The target was carbon monoxide dehydrogenase from an Acidobacteriota bacterium.

Target sequence: MLVNLTHTLTLATTQQDAWNLLRDTKRLAALIPSVESVTPVDVEKHVARIVERVGPFRLSLKLEVKIVQAVEPSLLQAELSGADSHGQNRLSGTICAELKKASSAGTLLSMDSRVEVTGTLATLGAAPIRRRANELFAQFAERLQGQFSPAGKESSS

Starting minibinder sequence: MIELTEEELEELENKARFARLMMEQYKEENGDDDDDEEYRRLFIALLLYLIFDFLESVRKRRQ

Predicted starting complex, target first:
Amino acid sequence: MLVNLTHTLTLATTQQDAWNLLRDTKRLAALIPSVESVTPVDVEKHVARIVERVGPFRLSLKLEVKIVQAVEPSLLQAELSGADSHGQNRLSGTICAELKKASSAGTLLSMDSRVEVTGTLATLGAAPIRRRANELFAQFAERLQGQFSPAGKESSS
Amino acid sequence: MIELTEEELEELENKARFARLMMEQYKEENGDDDDDEEYRRLFIALLLYLIFDFLESVRKRRQ
Repeated sequence: MLVNLTHTLTLATTQQDAWNLLRDTKRLAALIPSVESVTPVDVEKHVARIVERVGPFRLSLKLEVKIVQAVEPSLLQAELSGADSHGQNRLSGTICAELKKASSAGTLLSMDSRVEVTGTLATLGAAPIRRRANELFAQFAERLQGQFSPAGKESSS
Repeated sequence: MIELTEEELEELENKARFARLMMEQYKEENGDDDDDEEYRRLFIALLLYLIFDFLESVRKRRQ
């Protein structure tokens, strides 16, 4: 089952600063809801553990994320693949992130994702999965924008 | 009164199928039926969650 996602958002920062955050895997992962942990396994490869609660059950997925193209400071492409701990659900796909200078002193982030879902989760259908992904992206977008907000308070250093 | 569209009915049917598959996986992991009360309690909890989630989702889409 194929799920396509397209998102854009504006960041109140320079293109280079946005790029540096996207390349900082631990910092980026901390902004993504449902990500419990991220572990590096190679230079451009990480394993992310994602946990989603479904009633009395917790679905835990391990996703291998591999950067397959990086054109600093404008383009990041990643491949992802993984399964839950019981092997009953699988995810695979691609994420393309593009940064462009916005008309103000900000940066436009465009993300295009294509994800194949198989197994028990696929029986829910594409629409509910897309709606949940959009909810998670909205939370991520808010957290990401907060990284560069003047009110975000650079209090410690 | 809420009338469900054909797509919303299909979504609800898909949630029911998903719930049955989740419970089949639960039984396979436990390997027997010795705890029928726990099985029924988990199934009811899962169904209630999915129905509630579905109804809330429909309400939000129609605002």

All structures and binding effects described here were predicted by computation, and none was measured.

## Mutant 1: K15E/L21Y

On the binder's first helix, K15 grazed target L124 and L21 rested against target T123. The double mutation was expected to reduce affinity greatly, and the starting design remained the current lead. E15 formed salt bridges with target R131 and R132, while Y21 hydrogen-bonded to target N89 and T120 and met L121 and L124. However, binder E11 lost target P128 and R131, and binder N14 lost target L124, suggesting that the new contacts came at the cost of shifting the helix.

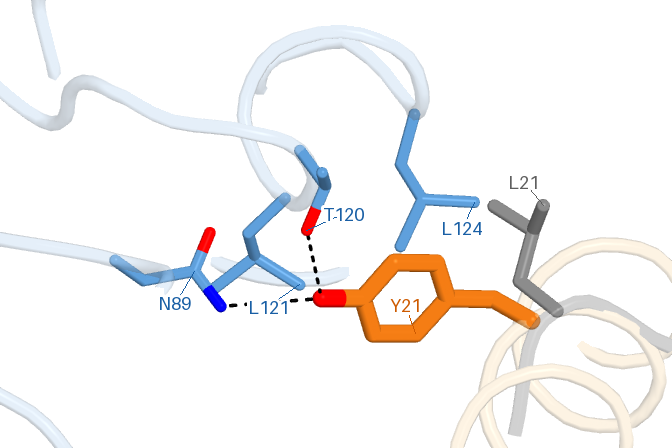
L21Y near target N89, T120, L121 and L124, with the old binder laid onto the new pose (old side chain gray, new orange, target residues blue). These views use one predicted model apiece and draw its polar contacts as dashes; a bond that most other predictions lack is treated as absent in the text.

## Mutant 2: E29N/Y49R/S57E

Binder E29 hydrogen-bonded to target H86; on the second helix, Y49 lay against target V54 and G55, and S57 skimmed target R131. The mutant was far inferior by the score and was discarded. No reliable binding mode emerged. Placing charged arginine beside a nonpolar surface may have contributed, although its effect was not isolated.

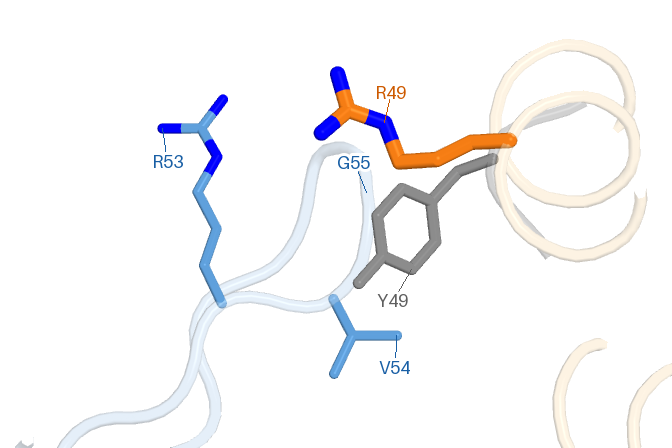
Y49R overlaid on the earlier pose, beside target R53, V54 and G55.

## Mutant 3: F18W/Y49F

Binder F18 sat among target V54, T120, L121 and L124, and Y49 covered target V54 and G55. Predicted affinity was essentially unchanged, so the current lead was kept. W18 retained target V54 and L124 but exchanged T120 and L121 for L59 and T123, while F49 preserved the tyrosine's contacts. Both sites apparently tolerated another aromatic ring, and the tyrosine hydroxyl seemed dispensable.

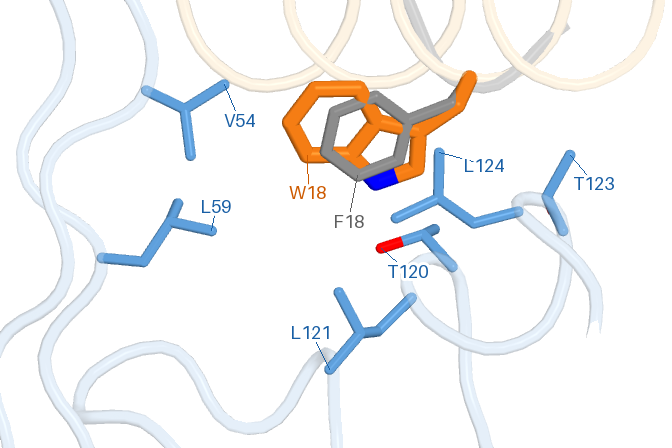
F18W among target V54, L59, T120, L121, T123 and L124.

## Mutant 4: F18L/R61E

Binder F18 occupied the hydrophobic patch around target L121, while R61, late in the second helix, lay against the similarly charged target R131. A large loss of affinity was predicted, and neither mutation was retained. The complex could not be modelled with confidence. Since glutamate should have relieved the charge repulsion, loss of the broad aromatic ring was the more plausible cause.

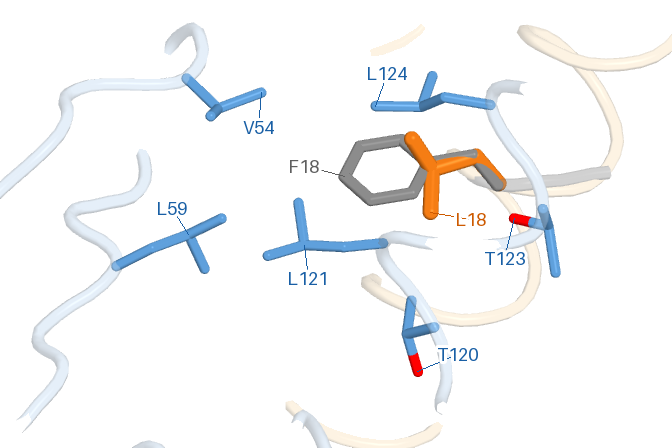
F18L superimposed on the earlier pose, with target V54, L59, T120, L121, T123 and L124.

## Mutant 5: L21Y/E29N/L50W

In the current lead, L21 contacted target T123, E29 hydrogen-bonded to target H86, and L50 only brushed target V54. This combination proved far inferior by the score and was dropped. Its placement on the target was uncertain. The larger rings may have crowded the interface, or the shorter asparagine may have fallen short of the histidine.

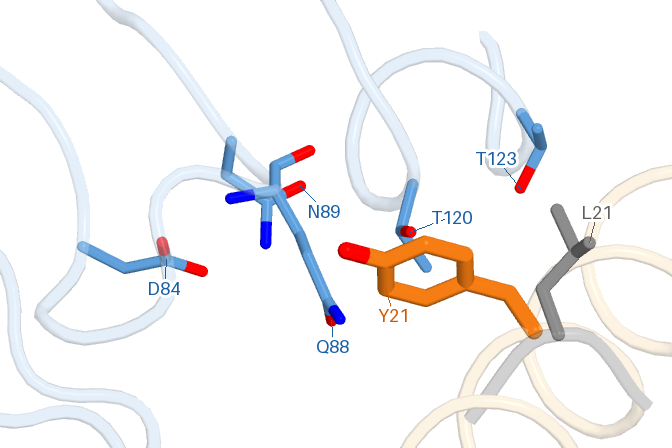
L21Y placed on the earlier pose, near target D84, Q88, N89, T120 and T123.

## Mutant 6: M23K/E28Q/E29A

Along the first helix, M23 leaned on target F57, E28 grazed target Q88, and E29 hydrogen-bonded to target H86. The mutations were expected to reduce affinity and were not adopted. Neither K23 nor Q28 held a stable target contact, and A29 touched target H86 without a hydrogen bond. Losing both nonpolar packing and a polar anchor probably accounted for the decline.

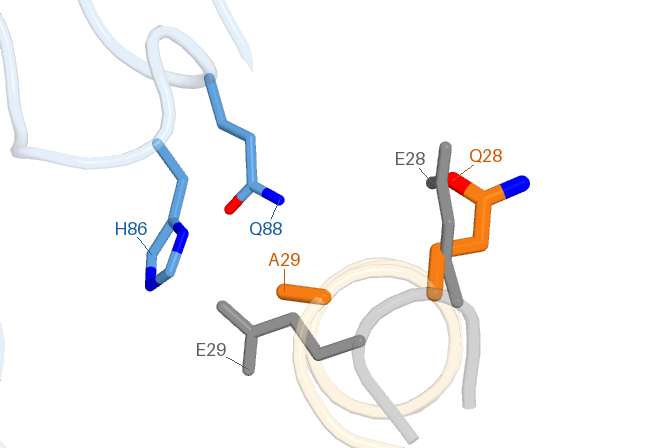
E29A and E28Q beside target H86 and Q88.

## Mutant 7: Y26H/E29Q

Late in the first helix, Y26 rested on target F57 and E29 hydrogen-bonded to target H86. The pair was expected to enhance affinity, and this mutant became the current lead. H26 still met target F57, while Q29 stayed against target H86 and hydrogen-bonded to Q88 instead. Binder Q25 also gained packing against target T120. Glutamine, which keeps glutamate's reach but can donate hydrogen bonds, may have suited this polar loop, though neither mutation was tested alone.

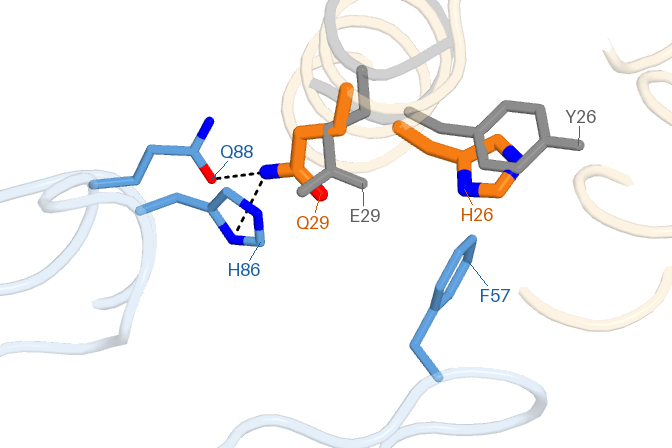
E29Q and Y26H with target F57, H86 and Q88.

## Mutant 8: Q25N/L46D/Y49V

Binder Q25 touched target Q88 and hydrogen-bonded to T120, while L46 and Y49 together covered the target stretch from V54 to F57. By the score, the mutant was far inferior to the current lead, which stood. No dependable complex was obtained. Burying aspartate against nonpolar side chains was probably costly, and shortening the other two residues may have added to the loss.

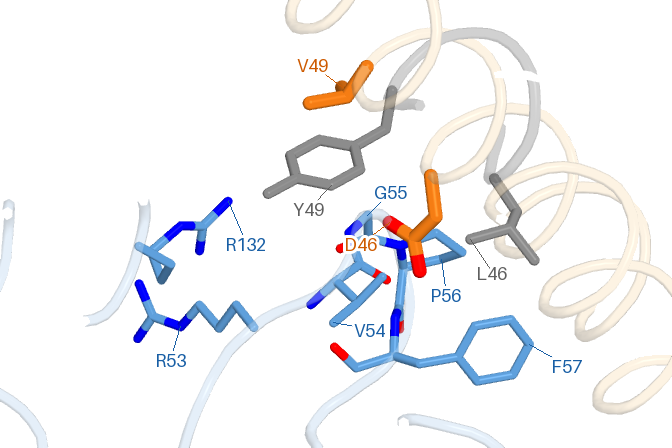
L46D and Y49V overlaid on the earlier pose, with target R53, V54, G55, P56, F57 and R132.

## Mutant 9: M23N/L46V/R61Y

Binder M23 contacted target F57, L46 lay against target V54, P56 and F57, and R61 adjoined target R131. Predicted affinity fell sharply, and the mutant was set aside. Its binding geometry was unresolved. Shorter side chains at positions 23 and 46 may have left target F57 poorly covered from both helices.

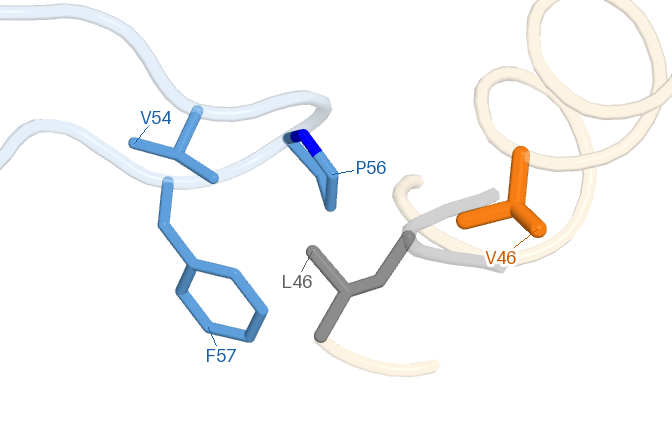
L46V laid onto the earlier pose, beside target V54, P56 and F57.

## Mutant 10: E11H/F18D

Binder E11 touched target P128 and formed a salt bridge with R131, while F18 nestled among target V54, T120, L121 and L124. Replacing both was expected to reduce affinity severely, leaving the current lead in place. The model gave no trustworthy arrangement. The mutations presumably removed a favorable charge pair while forcing a carboxylate onto a hydrophobic patch.

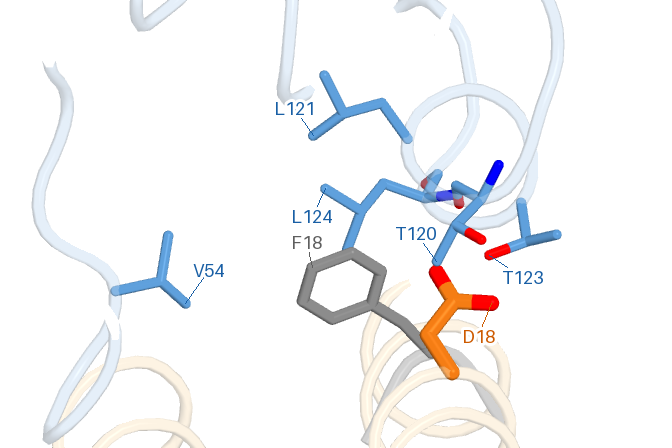
F18D superimposed on the earlier pose, among target V54, T120, L121, T123 and L124.

## Mutant 11: N14T/M22R/R61A

In the current lead, N14 met target L124, M22 lay among target F57, L59 and T120, and R61 touched target R131. The mutant was far inferior by the score and was not carried forward. It could not be positioned reliably. A charge in methionine's largely nonpolar site was a likely liability, but the other mutations could also have mattered.

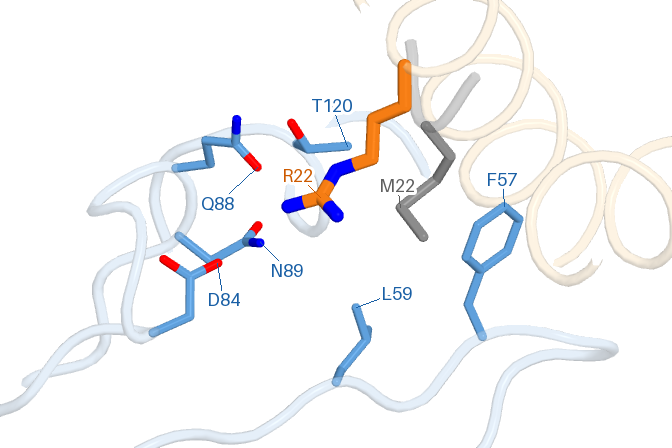
M22R placed on the earlier pose, with target F57, L59, D84, Q88, N89 and T120.

## Mutant 12: F18Y/Q25M/R61Q

Binder F18 spanned target V54 and the helix bearing L121, Q25 hydrogen-bonded to target T120, and R61 abutted target R131. These mutations were expected to reduce affinity greatly and were rejected. Y18 lost target V54, M25 kept its packing without the hydrogen bond, and Q61 scarcely reached target R131. Binder M22 also lost target L59, Q29 lost its hydrogen bond to target Q88, and binder K15 and S57 approached target R131. The missing hydrogen bonds and a poorly accommodated tyrosine hydroxyl may both have contributed.

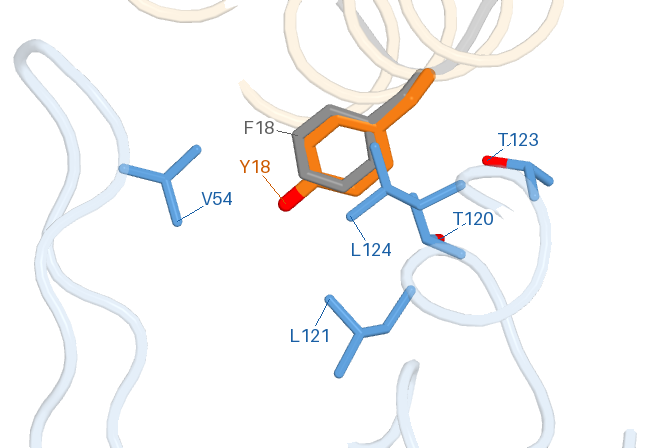
F18Y with target V54, T120, L121, T123 and L124.

## Mutant 13: R17Q/Q25T/R61V

Binder R17 skimmed target T123, Q25 engaged target Q88 and T120, and R61 lay against target R131. The result was inferior by the score, so the current lead was retained. Q17 and V61 made no persistent target contact, and T25 touched only target Q88. Binder M22 again lost target L59, as K15 and S57 neared target R131. Threonine was probably too short to keep the hydrogen bond to target T120.

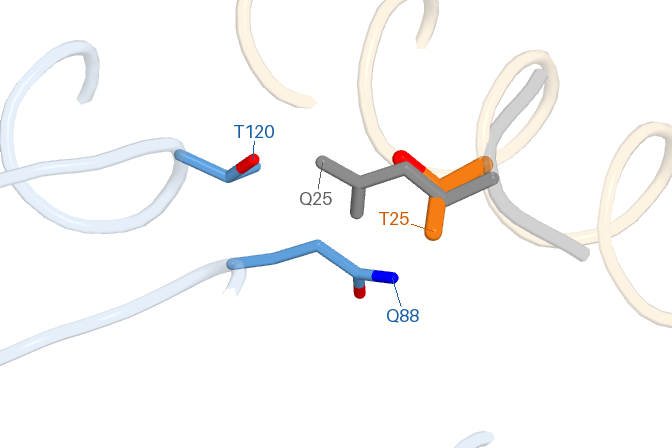
Q25T beside target Q88 and T120.

## Mutant 14: E11R/L21I/Q29M

Binder E11 paired with target R131, L21 touched target T123, and Q29 met target H86 while hydrogen-bonding to Q88. A steep drop in affinity was predicted, and the mutant was discarded. No convincing binding mode was found. Charge reversal beside target R131 was a plausible cause, perhaps compounded by loss of the amide at position 29.

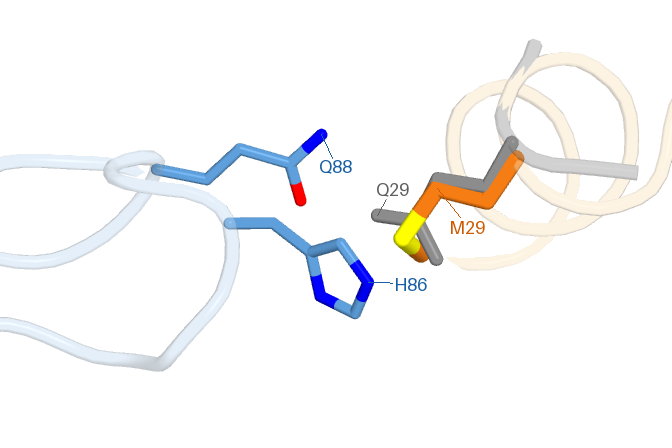
Q29M near target H86 and Q88.

## Mutant 15: L21N/Q29H

Binder L21 rested on target T123, and Q29 bridged target H86 and Q88. The double mutation was expected to reduce affinity and was not kept. N21 made only glancing contact with target T120 and T123, while H29 hydrogen-bonded to target H86 rather than Q88. Weaker nonpolar packing at position 21 may have been responsible, along with the change of hydrogen-bond partner.

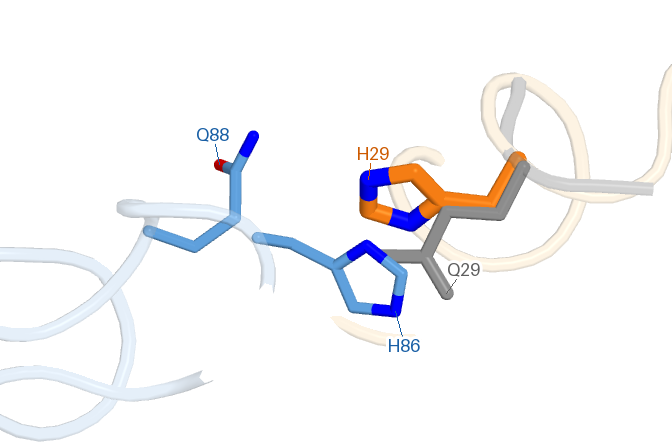
Q29H with target H86 and Q88.

## Mutant 16: L21I/F54L/S57A

Binder L21 contacted target T123; on the second helix, F54 had no lasting target contact and S57 brushed target R131. The mutant was superior by the score and became the current lead. I21 reached target T120 as well as T123, A57 settled against target R131, and L54 grazed the same arginine. Binder D53 gained a salt bridge with target R131, whose unfavorable charge neighbor was now binder K15 instead of R61, and binder M22 lost target L59. A closer fit around target T120 and R131 probably helped, although no single mutation could be credited.

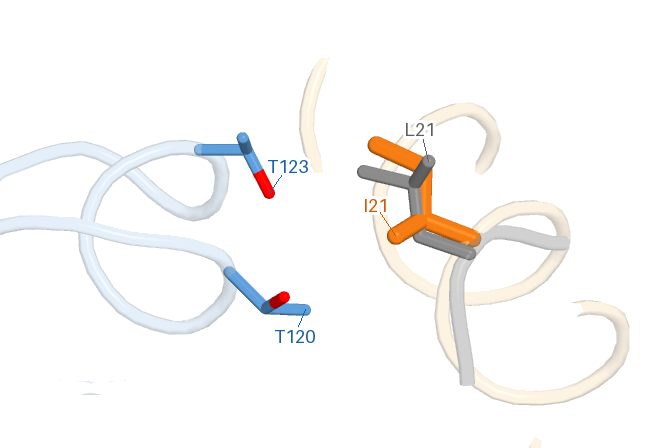
L21I beside target T120 and T123.

## Final design and target preferences

Mutant 16 was the best design overall. It carried L21I/Y26H/E29Q/F54L/S57A, had a confidently modelled interface, and was far superior to the starting design by the score.

Final sequence: MIELTEEELEELENKARFARIMMEQHKEQNGDDDDDEEYRRLFIALLLYLIFDLLEAVRKRRQ

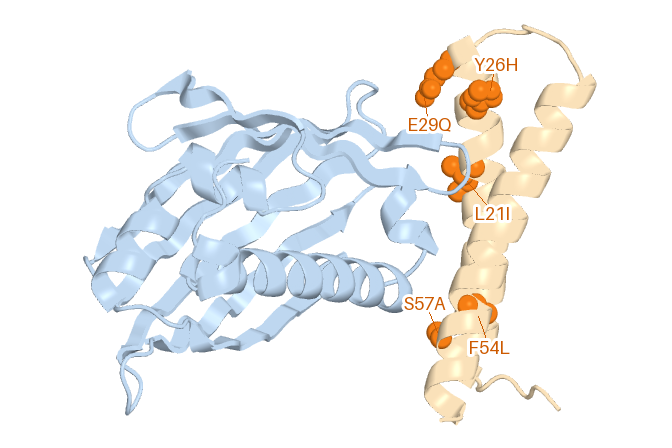
The final complex, with the target pale blue, the binder pale orange and side chains differing from the start as orange spheres.

The predictions favored a nonpolar center flanked by polar contacts, although every mutant combined mutations, so individual preferences remained inferences. Binder position 18 suited phenylalanine, or apparently tryptophan, against target V54 and L124. Binder M22, M23, H26, L42, A45, L46 and an aromatic residue at 49 enclosed the target stretch from V54 to F57, while an aliphatic residue at 21 covered target T123.

On one flank, the models favored glutamines at binder positions 25 and 29, long enough to hydrogen-bond to target T120 and Q88. On the other, they favored acidic E11 and D53 and a small A57 around target R131.

Changes to avoid, judging by the predicted losses, included charges at binder positions 18, 22, 23, 46 or 49, shorter side chains at 18, 25 or 46, tyrosine or asparagine at 21, and removal of the negative charge at 11.